Side-chain requirements of a minibinder against a PPOX class F420-dependent enzyme

The target was a PPOX class F420-dependent enzyme from Gammaproteobacteria, with the sequence: MAVLSEEILYQLLDIMPVARLGLLDGVGLPEAMPIVFARVSDGLFSPIDGKPKSSAKLARIKLIENQPKGTLLLDHYHDNWEQLWWVKMDIEATVISMEHNLWDQAVSGLRAKYPQYHSVSLFKDNPTMIGVRWTRVRWWASNELKGIKRWIETRVV

The starting design was an 85-residue minibinder: MESIKELEIKALKASIKYIIEKEKGNNEEAQKYLDEIKEYAEKLKAQGAEKAYEMAKFFIEAAEQGNAGQFLNIYKIRLKEAEEE

A model of the two together, with the target as the first chain:
């Protein structure tokens, strides 16, 4: 089986619109949530949207502070099952603020990837993001690596 | 007078061409495309197309910082979407 190269992984991360983040809550139950995100170098950045002290924003921060290790899933479903693939990453999440040295690049990347952010505010209050780093990448594709490559090509052509 | 949509499509095309020429090492040709994007940005600003202007400005800044290369594929997707509308 061919190795999923860093180049292909970065291409996926740069164009995949939504990923699924998995974390453990305070009683050890899994929580799965959709995230938008942008890549800067070997890191991913996802905005935490919400009012200050909102229960949703605080709950997401508490998940990360409770257990920063988790999973990120990218996948593609199609009724033609030869087009199926997934990429699963072992990740560590951190809560980051505007003082992070990659903050401006992450905001720029999010605006490039999601043009909606030129009219919808990234943050309602106290700007906060999830920083994501990964240590291990696993993958599967029904048509092997060329299935992932074809998915990328179909999106960009 | 070009429409806002026509200017947006031109800016996307020039942005993609800038990235391609920069990757080839063709710095003079890439600079010509960056200059075109700057011209389109000023026309967009003059027409009050603030969102389109801000997108063009973002790319100009990314290109000048050497950070534009990773945006090739997402800009191709945006161009395809703009041309299908």
């Amino acid at each position: 089986m061919a190795v999923l190269s860093e180049e292909i992984l970065y291409q996926l991360l740069d164009i995949m619109p939504v990923a699924r983040l998995g974390l453990l809550d305070g009683v050890g139950l899994p929580e799965a949530m959709p995230i938008v995100f942008a890549r800067v170098s070997d890191g991913l950045f996802s905005p935490i949207d919400g009012k200050p002290k909102s229960s949703a924003k605080l709950a997401r921060i508490k998940l990360i502070e409770n257990q920063p290790k988790g999973t990120l899933l990218l996948d593609h479903y199609h009724d033609n099952w030869e087009q199926l693939w997934w990429v699963k990453m072992d990740i560590e999440a951190t809560v980051i603020s505007m003082e992070h040295n990659l903050w401006d690049q992450a905001v720029s990347g999010l605006r490039a990837k999601y043009p909606q952010y030129h009219s919808v505010s990234l943050f309602k209050d106290n700007p906060t993001m999830i920083g994501v780093r990964w240590t291990r990448v696993r993958w599967w594709a029904s048509n092997e690596l060329k299935g992932i490559k074809r998915w990328i090509e179909t999106r960009v052509v | 007078m070009e429409s806002i949509k026509e200017l947006e499509i031109k800016a996307l095309k020039a942005s993609i061409k800038y990235i391609i020429e920069k990757e080839k090492g063709n710095n003079e040709e890439a600079q010509k495309y960056l200059d075109e994007i700057k011209e389109y940005a000023e026309k967009l600003k003059a027409q009050g197309a603030e969102k389109a202007y801000e997108m063009a400005k973002f790319f100009i800044e990314a290109a000048e910082q050497g950070n534009a290369g990773q945006f090739l594929n997402i800009y191709k997707i945006r161009l395809k979407e703009a041309e299908e509308e």

The site was largely helical, comprising target residues 10–15 and 104–118, the strand residues R39 and V40, and the C-terminal stretch from E153 to V157. The binder faced it with helices 3 and 4, and all mutations below refer to the binder. Structures and outcomes alike were computed, not measured.

Design 1 introduced N67→W/Q70→L into helix 4. N67 had grazed target Q105, and Q70 had hydrogen-bonded to the backbone of target R39. Predicted affinity was higher, and this became the working design. W67 lay against target D104, Q105 and S108, and L70 against V40 and Q105. The added nonpolar surface probably outweighed the lost hydrogen bond, although neither mutation was tested alone.

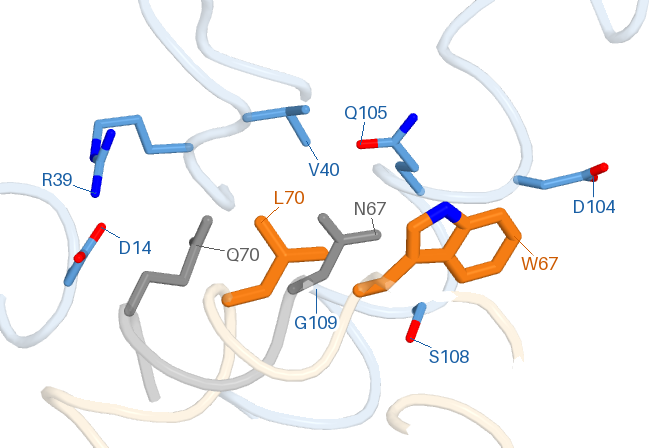
N67→W/Q70→L near target R39, V40, D104, Q105 and S108, with old side chains gray, new ones orange and target residues blue. Throughout, dashed lines are the polar contacts of just the one model drawn; the text goes by what most predictions agree on, which may be fewer bonds.

Design 2 tested L70→F/N73→F. L70 had contacted target V40 and Q105, while N73 had rested on target Q11 and D14, hydrogen-bonding to the latter. Predicted affinity was far lower, and no reliable complex emerged. Phenylalanine cannot reproduce the bond to D14, and either ring may have crowded the interface.

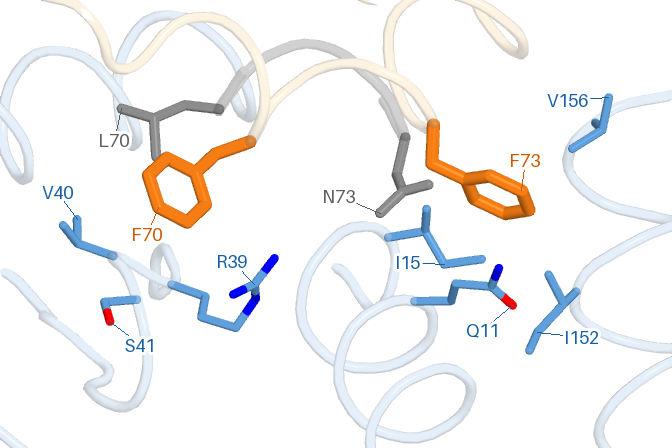
L70→F/N73→F beside target Q11, I15, R39 and V40.

Design 3 carried M55→E/E81→D. M55, in helix 3, had leaned on target H118, whereas E81 had no consistent partner. The result was a much lower predicted affinity. E55 only brushed target P115 and H118. D81 formed a salt bridge with target R155 and I74 reached I15, but K76 and K80 lost packing on the target's C-terminal valines. The new ion pair apparently could not repay the lost nonpolar contact.

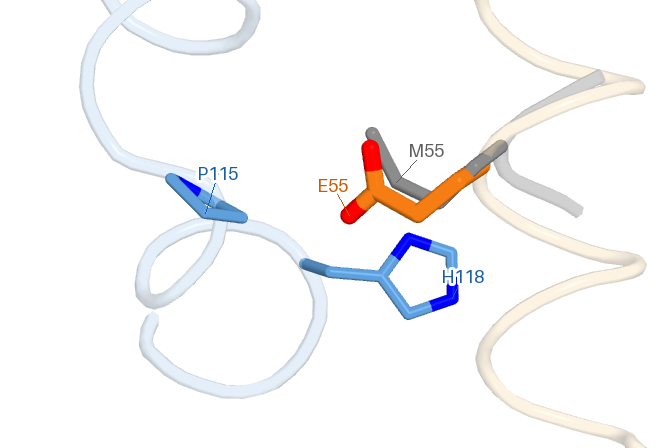
M55→E next to target P115 and H118.

Design 4 combined W67→P/N73→W, replacing the residue that covered target D104, Q105 and S108 and the one bonded to target D14. Predicted affinity fell sharply, with no dependable binding mode. Proline offers little of tryptophan's surface, and a bulky indole may not fit the space occupied by N73.

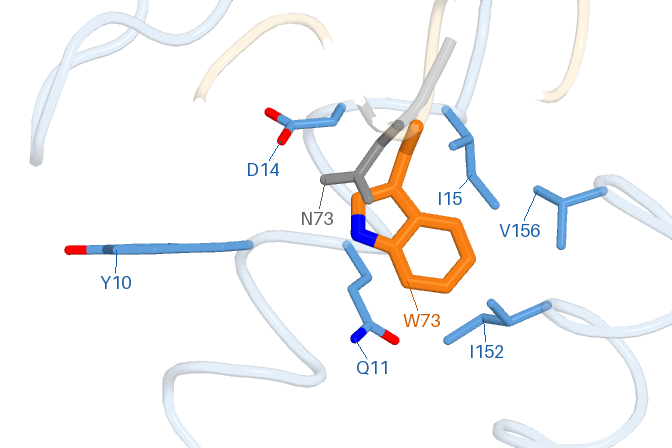
N73→W among target Y10, Q11, D14 and I15.

Design 5 made R78→N/E81→G. R78 had hydrogen-bonded to the backbone of target A112 and lain against P115; E81 had no lasting contact. Predicted affinity was much lower, and the binder could not be placed with confidence. Asparagine probably lacked arginine's reach, and glycine may have loosened helix 4.

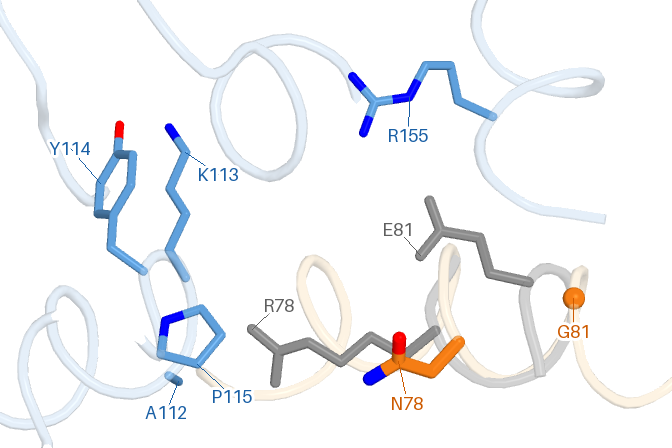
R78→N/E81→G overlaid on the earlier design's pose, near target A112, K113, P115 and R155.

Design 6 tried R78→H/K80→F. Alongside the contacts of R78 with target A112 and P115, K80 had run along target T154, V156 and V157. A far lower predicted affinity followed, without a trustworthy structure. Histidine may have been too short for the backbone bond, or phenylalanine too rigid to follow the target's tail.

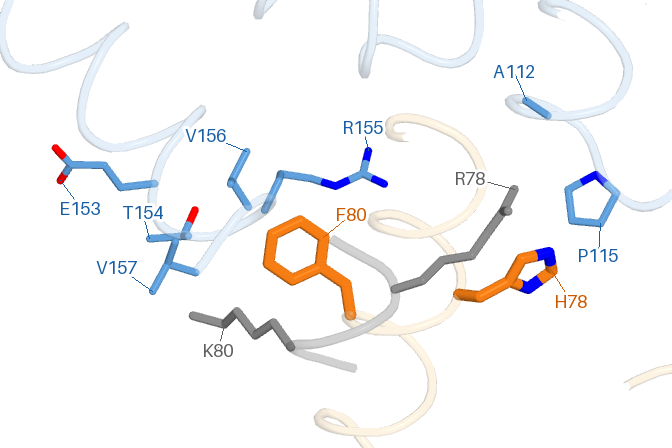
R78→H/K80→F superposed on the earlier design's pose, with target A112, P115 and T154–V157.

Design 7 introduced F58→Y/I77→F. F58 had touched target S108, R111, A112 and H118, and I77 had sat on target I15 and R155. Predicted affinity was far higher, making this the working design. F77 kept the same partners, while Y58 retained only R111. Binder K51 now met target P115 and H118, and M55 met A112, although W67 left S108. The larger ring at 77 may have filled its space better, or helix 3 may have settled more favorably; the two could not be separated.

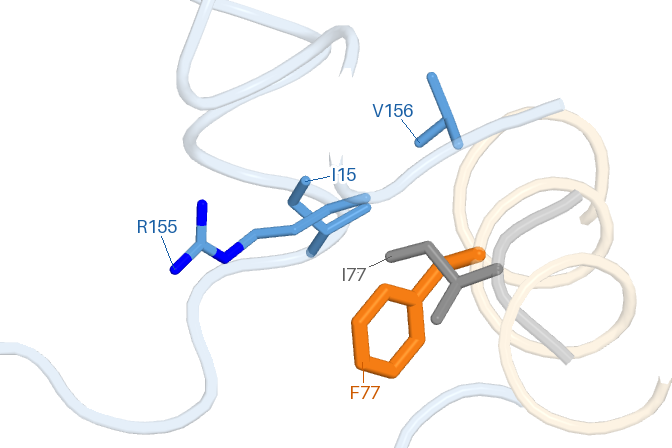
I77→F beside target I15, R155 and V156.

Design 8 paired N73→L/L79→K. N73 still hydrogen-bonded to target D14 and touched Q11, and L79 rested on target V157. Predicted affinity dropped steeply, and the model found no convincing arrangement. Leucine is close to asparagine in size, so lost polarity may have mattered at 73, but a charge against V157 could equally have been responsible.

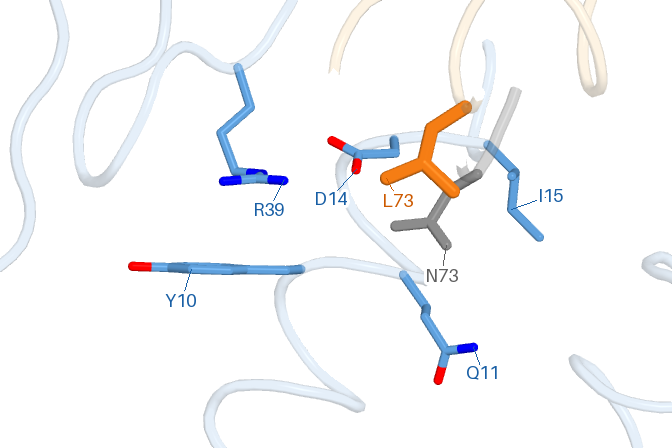
N73→L laid over the earlier design's pose, near target Q11, D14, I15 and R39.

Design 9 tested W67→N/R78→W. W67 had covered target D104 and Q105, and R78 had engaged the target's A112 backbone and P115. Predicted affinity was lower. N67 merely skimmed Q105 and S108, and W78 kept P115 without the hydrogen bond. Binder K80 gained target T154, but K51 lost P115 and M55 lost A112. The complex survived, unlike those with asparagine or histidine at 78, perhaps because a large side chain could still reach P115.

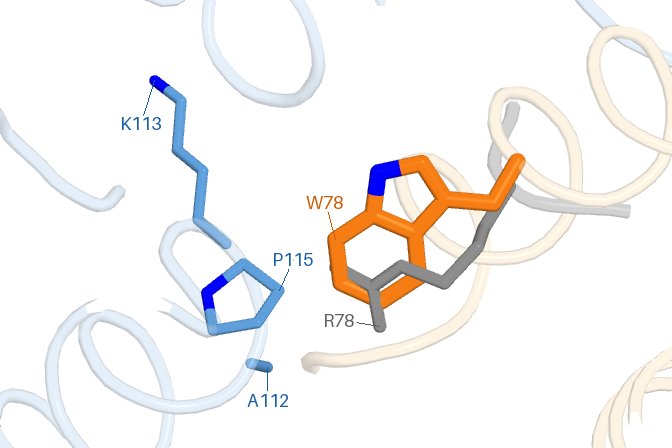
R78→W with target A112, K113 and P115.

Design 10 carried Y58→H/W67→N, where Y58 had lain on target R111 and W67 on target D104 and Q105. This time predicted affinity was far lower. H58 kept R111 and hydrogen-bonded to S108, and N67 contacted only Q105. Binder K51 and M55 lost the contacts gained in design 7. Since design 9 shared W67→N and suffered less, the smaller, more polar ring at 58 probably added to the cost.

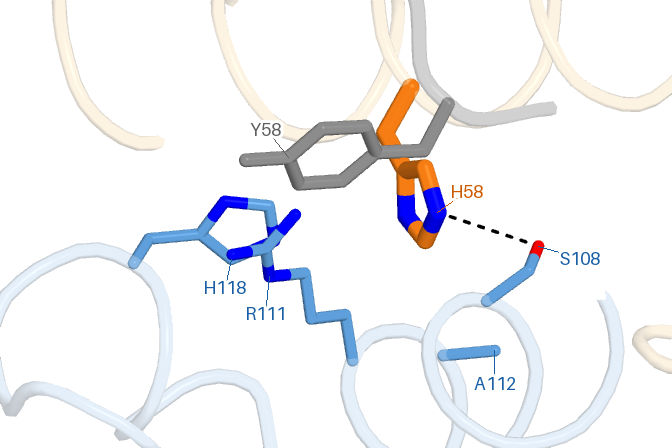
Y58→H among target S108, R111, A112 and H118.

Design 11 made E54→S/Y58→W in helix 3. E54 had lain against and hydrogen-bonded to target H118, and Y58 had contacted target R111. Predicted affinity rose, and this became the working design. S54 hardly reached H118, but W58 spanned target R111, Y117 and H118. The broad indole plausibly compensated for the lost bond, with serine perhaps making room for it.

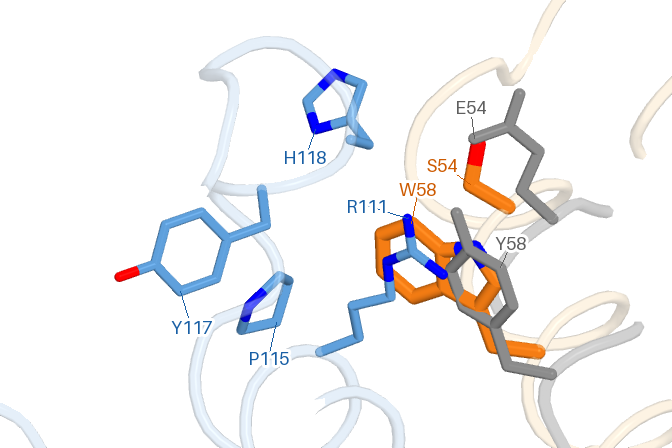
E54→S/Y58→W near target R111, P115, Y117 and H118.

Design 12 tried E50→D/A62→V at the edge of the interface, where E50 had grazed target H118 and A62 target S108. Predicted affinity was much lower. D50 had no stable partner, and V62 still only brushed S108. Binder W58 left target Y117 and picked up S108 and A112, M55 gained H118, and K51 lost P115 and H118. Helix 3 seemed to have shifted, but the mutated residues' own contacts did not explain so large a loss.

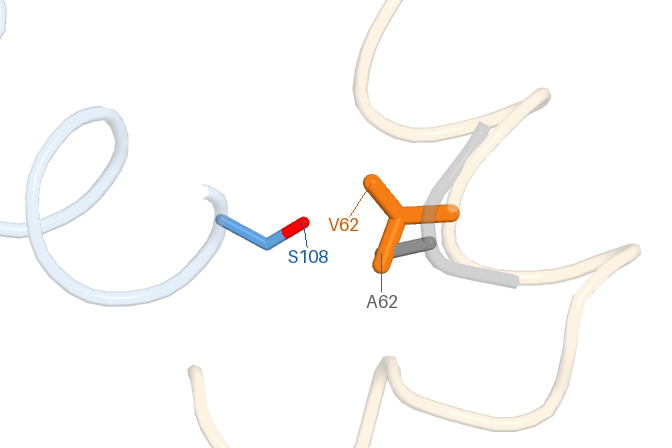
A62→V opposite target S108.

Design 13 combined L70→E/E83→D. L70 had sat against target V40 and Q105, while E83 had scarcely met target V157. Predicted affinity fell a long way, leaving no credible complex. Given the marginal role of E83, a carboxylate pressed against V40 was the likelier cause.

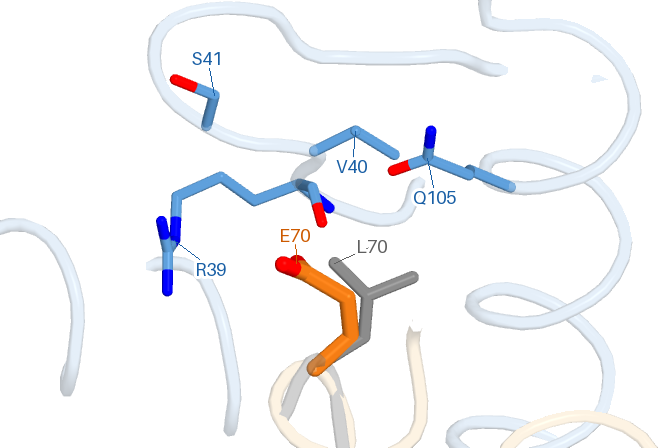
L70→E overlaid on the earlier design's pose, with target R39, V40, S41 and Q105.

Design 14 introduced R78→N/L79→A. R78 had bonded to the backbone of target A112 and K113 and touched P115, and L79 had contacted target V157. Predicted affinity was again far lower, and the binding mode was unresolved. Shortening both side chains probably withdrew support from the A112–P115 segment and the target's tail at once.

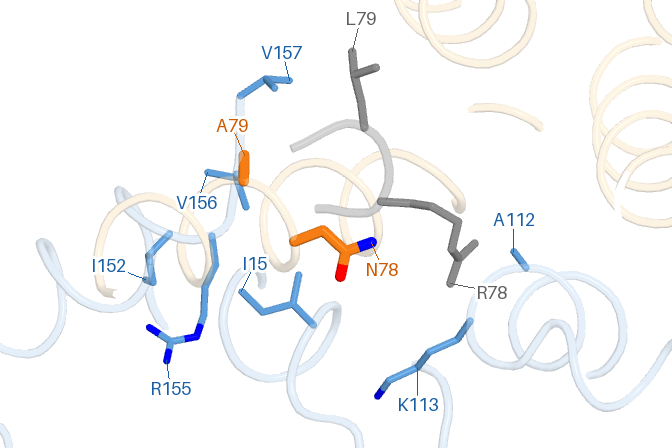
R78→N/L79→A superposed on the earlier design's pose, near target A112, K113, R155 and V157.

Design 15 tested Y75→V/K80→V. Y75 had lightly touched target A112, and K80 had lain along target R155, V156 and V157. Predicted affinity was lower. V80 preserved those partners, while V75 had none of note. Binder W58 lost target R111 and hydrogen-bonded to S108, and S54 gained H118, while K51 lost H118 and M55 lost P115. Two β-branched residues may have strained helix 4, indirectly disturbing helix 3.

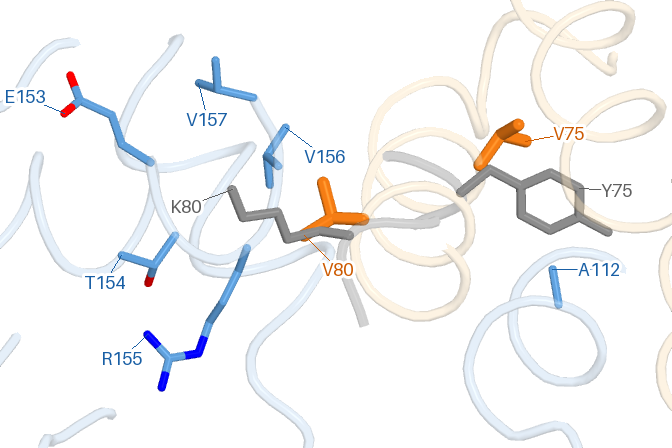
Y75→V/K80→V with target A112 and R155–V157.

The best design overall was design 11, which differed from the start by E54→S/F58→W/N67→W/Q70→L/I77→F. It had a confidently modelled interface and a far higher predicted affinity than the starting design.

Its sequence was: MESIKELEIKALKASIKYIIEKEKGNNEEAQKYLDEIKEYAEKLKAQGAEKAYSMAKWFIEAAEQGWAGLFLNIYKFRLKEAEEE

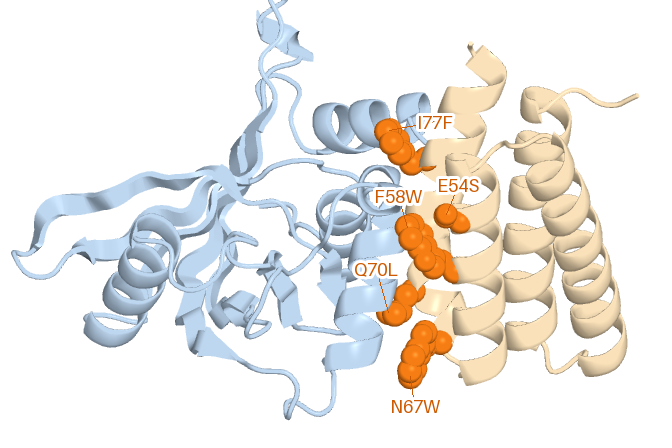
The final complex, with the target pale blue, the binder pale orange and side chains that differ from the start as orange spheres.

Taken together, the predictions favored broad aromatic side chains at three binder positions: tryptophan at 58 across target R111, Y117 and H118, tryptophan at 67 over D104, Q105 and S108, and phenylalanine at 77 against I15 and R155. They favored leucine at 70 beside target V40, and the retention of two polar anchors, N73 for target D14 and R78 for the backbone of A112 and K113. Binder K51 and M55 supported the interface around target P115, F71 and I74 around A112, and K76, L79 and K80 along the C-terminal tail.

The predictions disfavored acidic residues at 55 and 70, phenylalanine at 70, hydrophobic replacements at 73, and smaller side chains at 67 and 78. New polar bonds did not rescue designs that lost packing elsewhere. Because every design changed two residues, these preferences are inferences from paired mutations, and whether any of the designs binds remains unknown.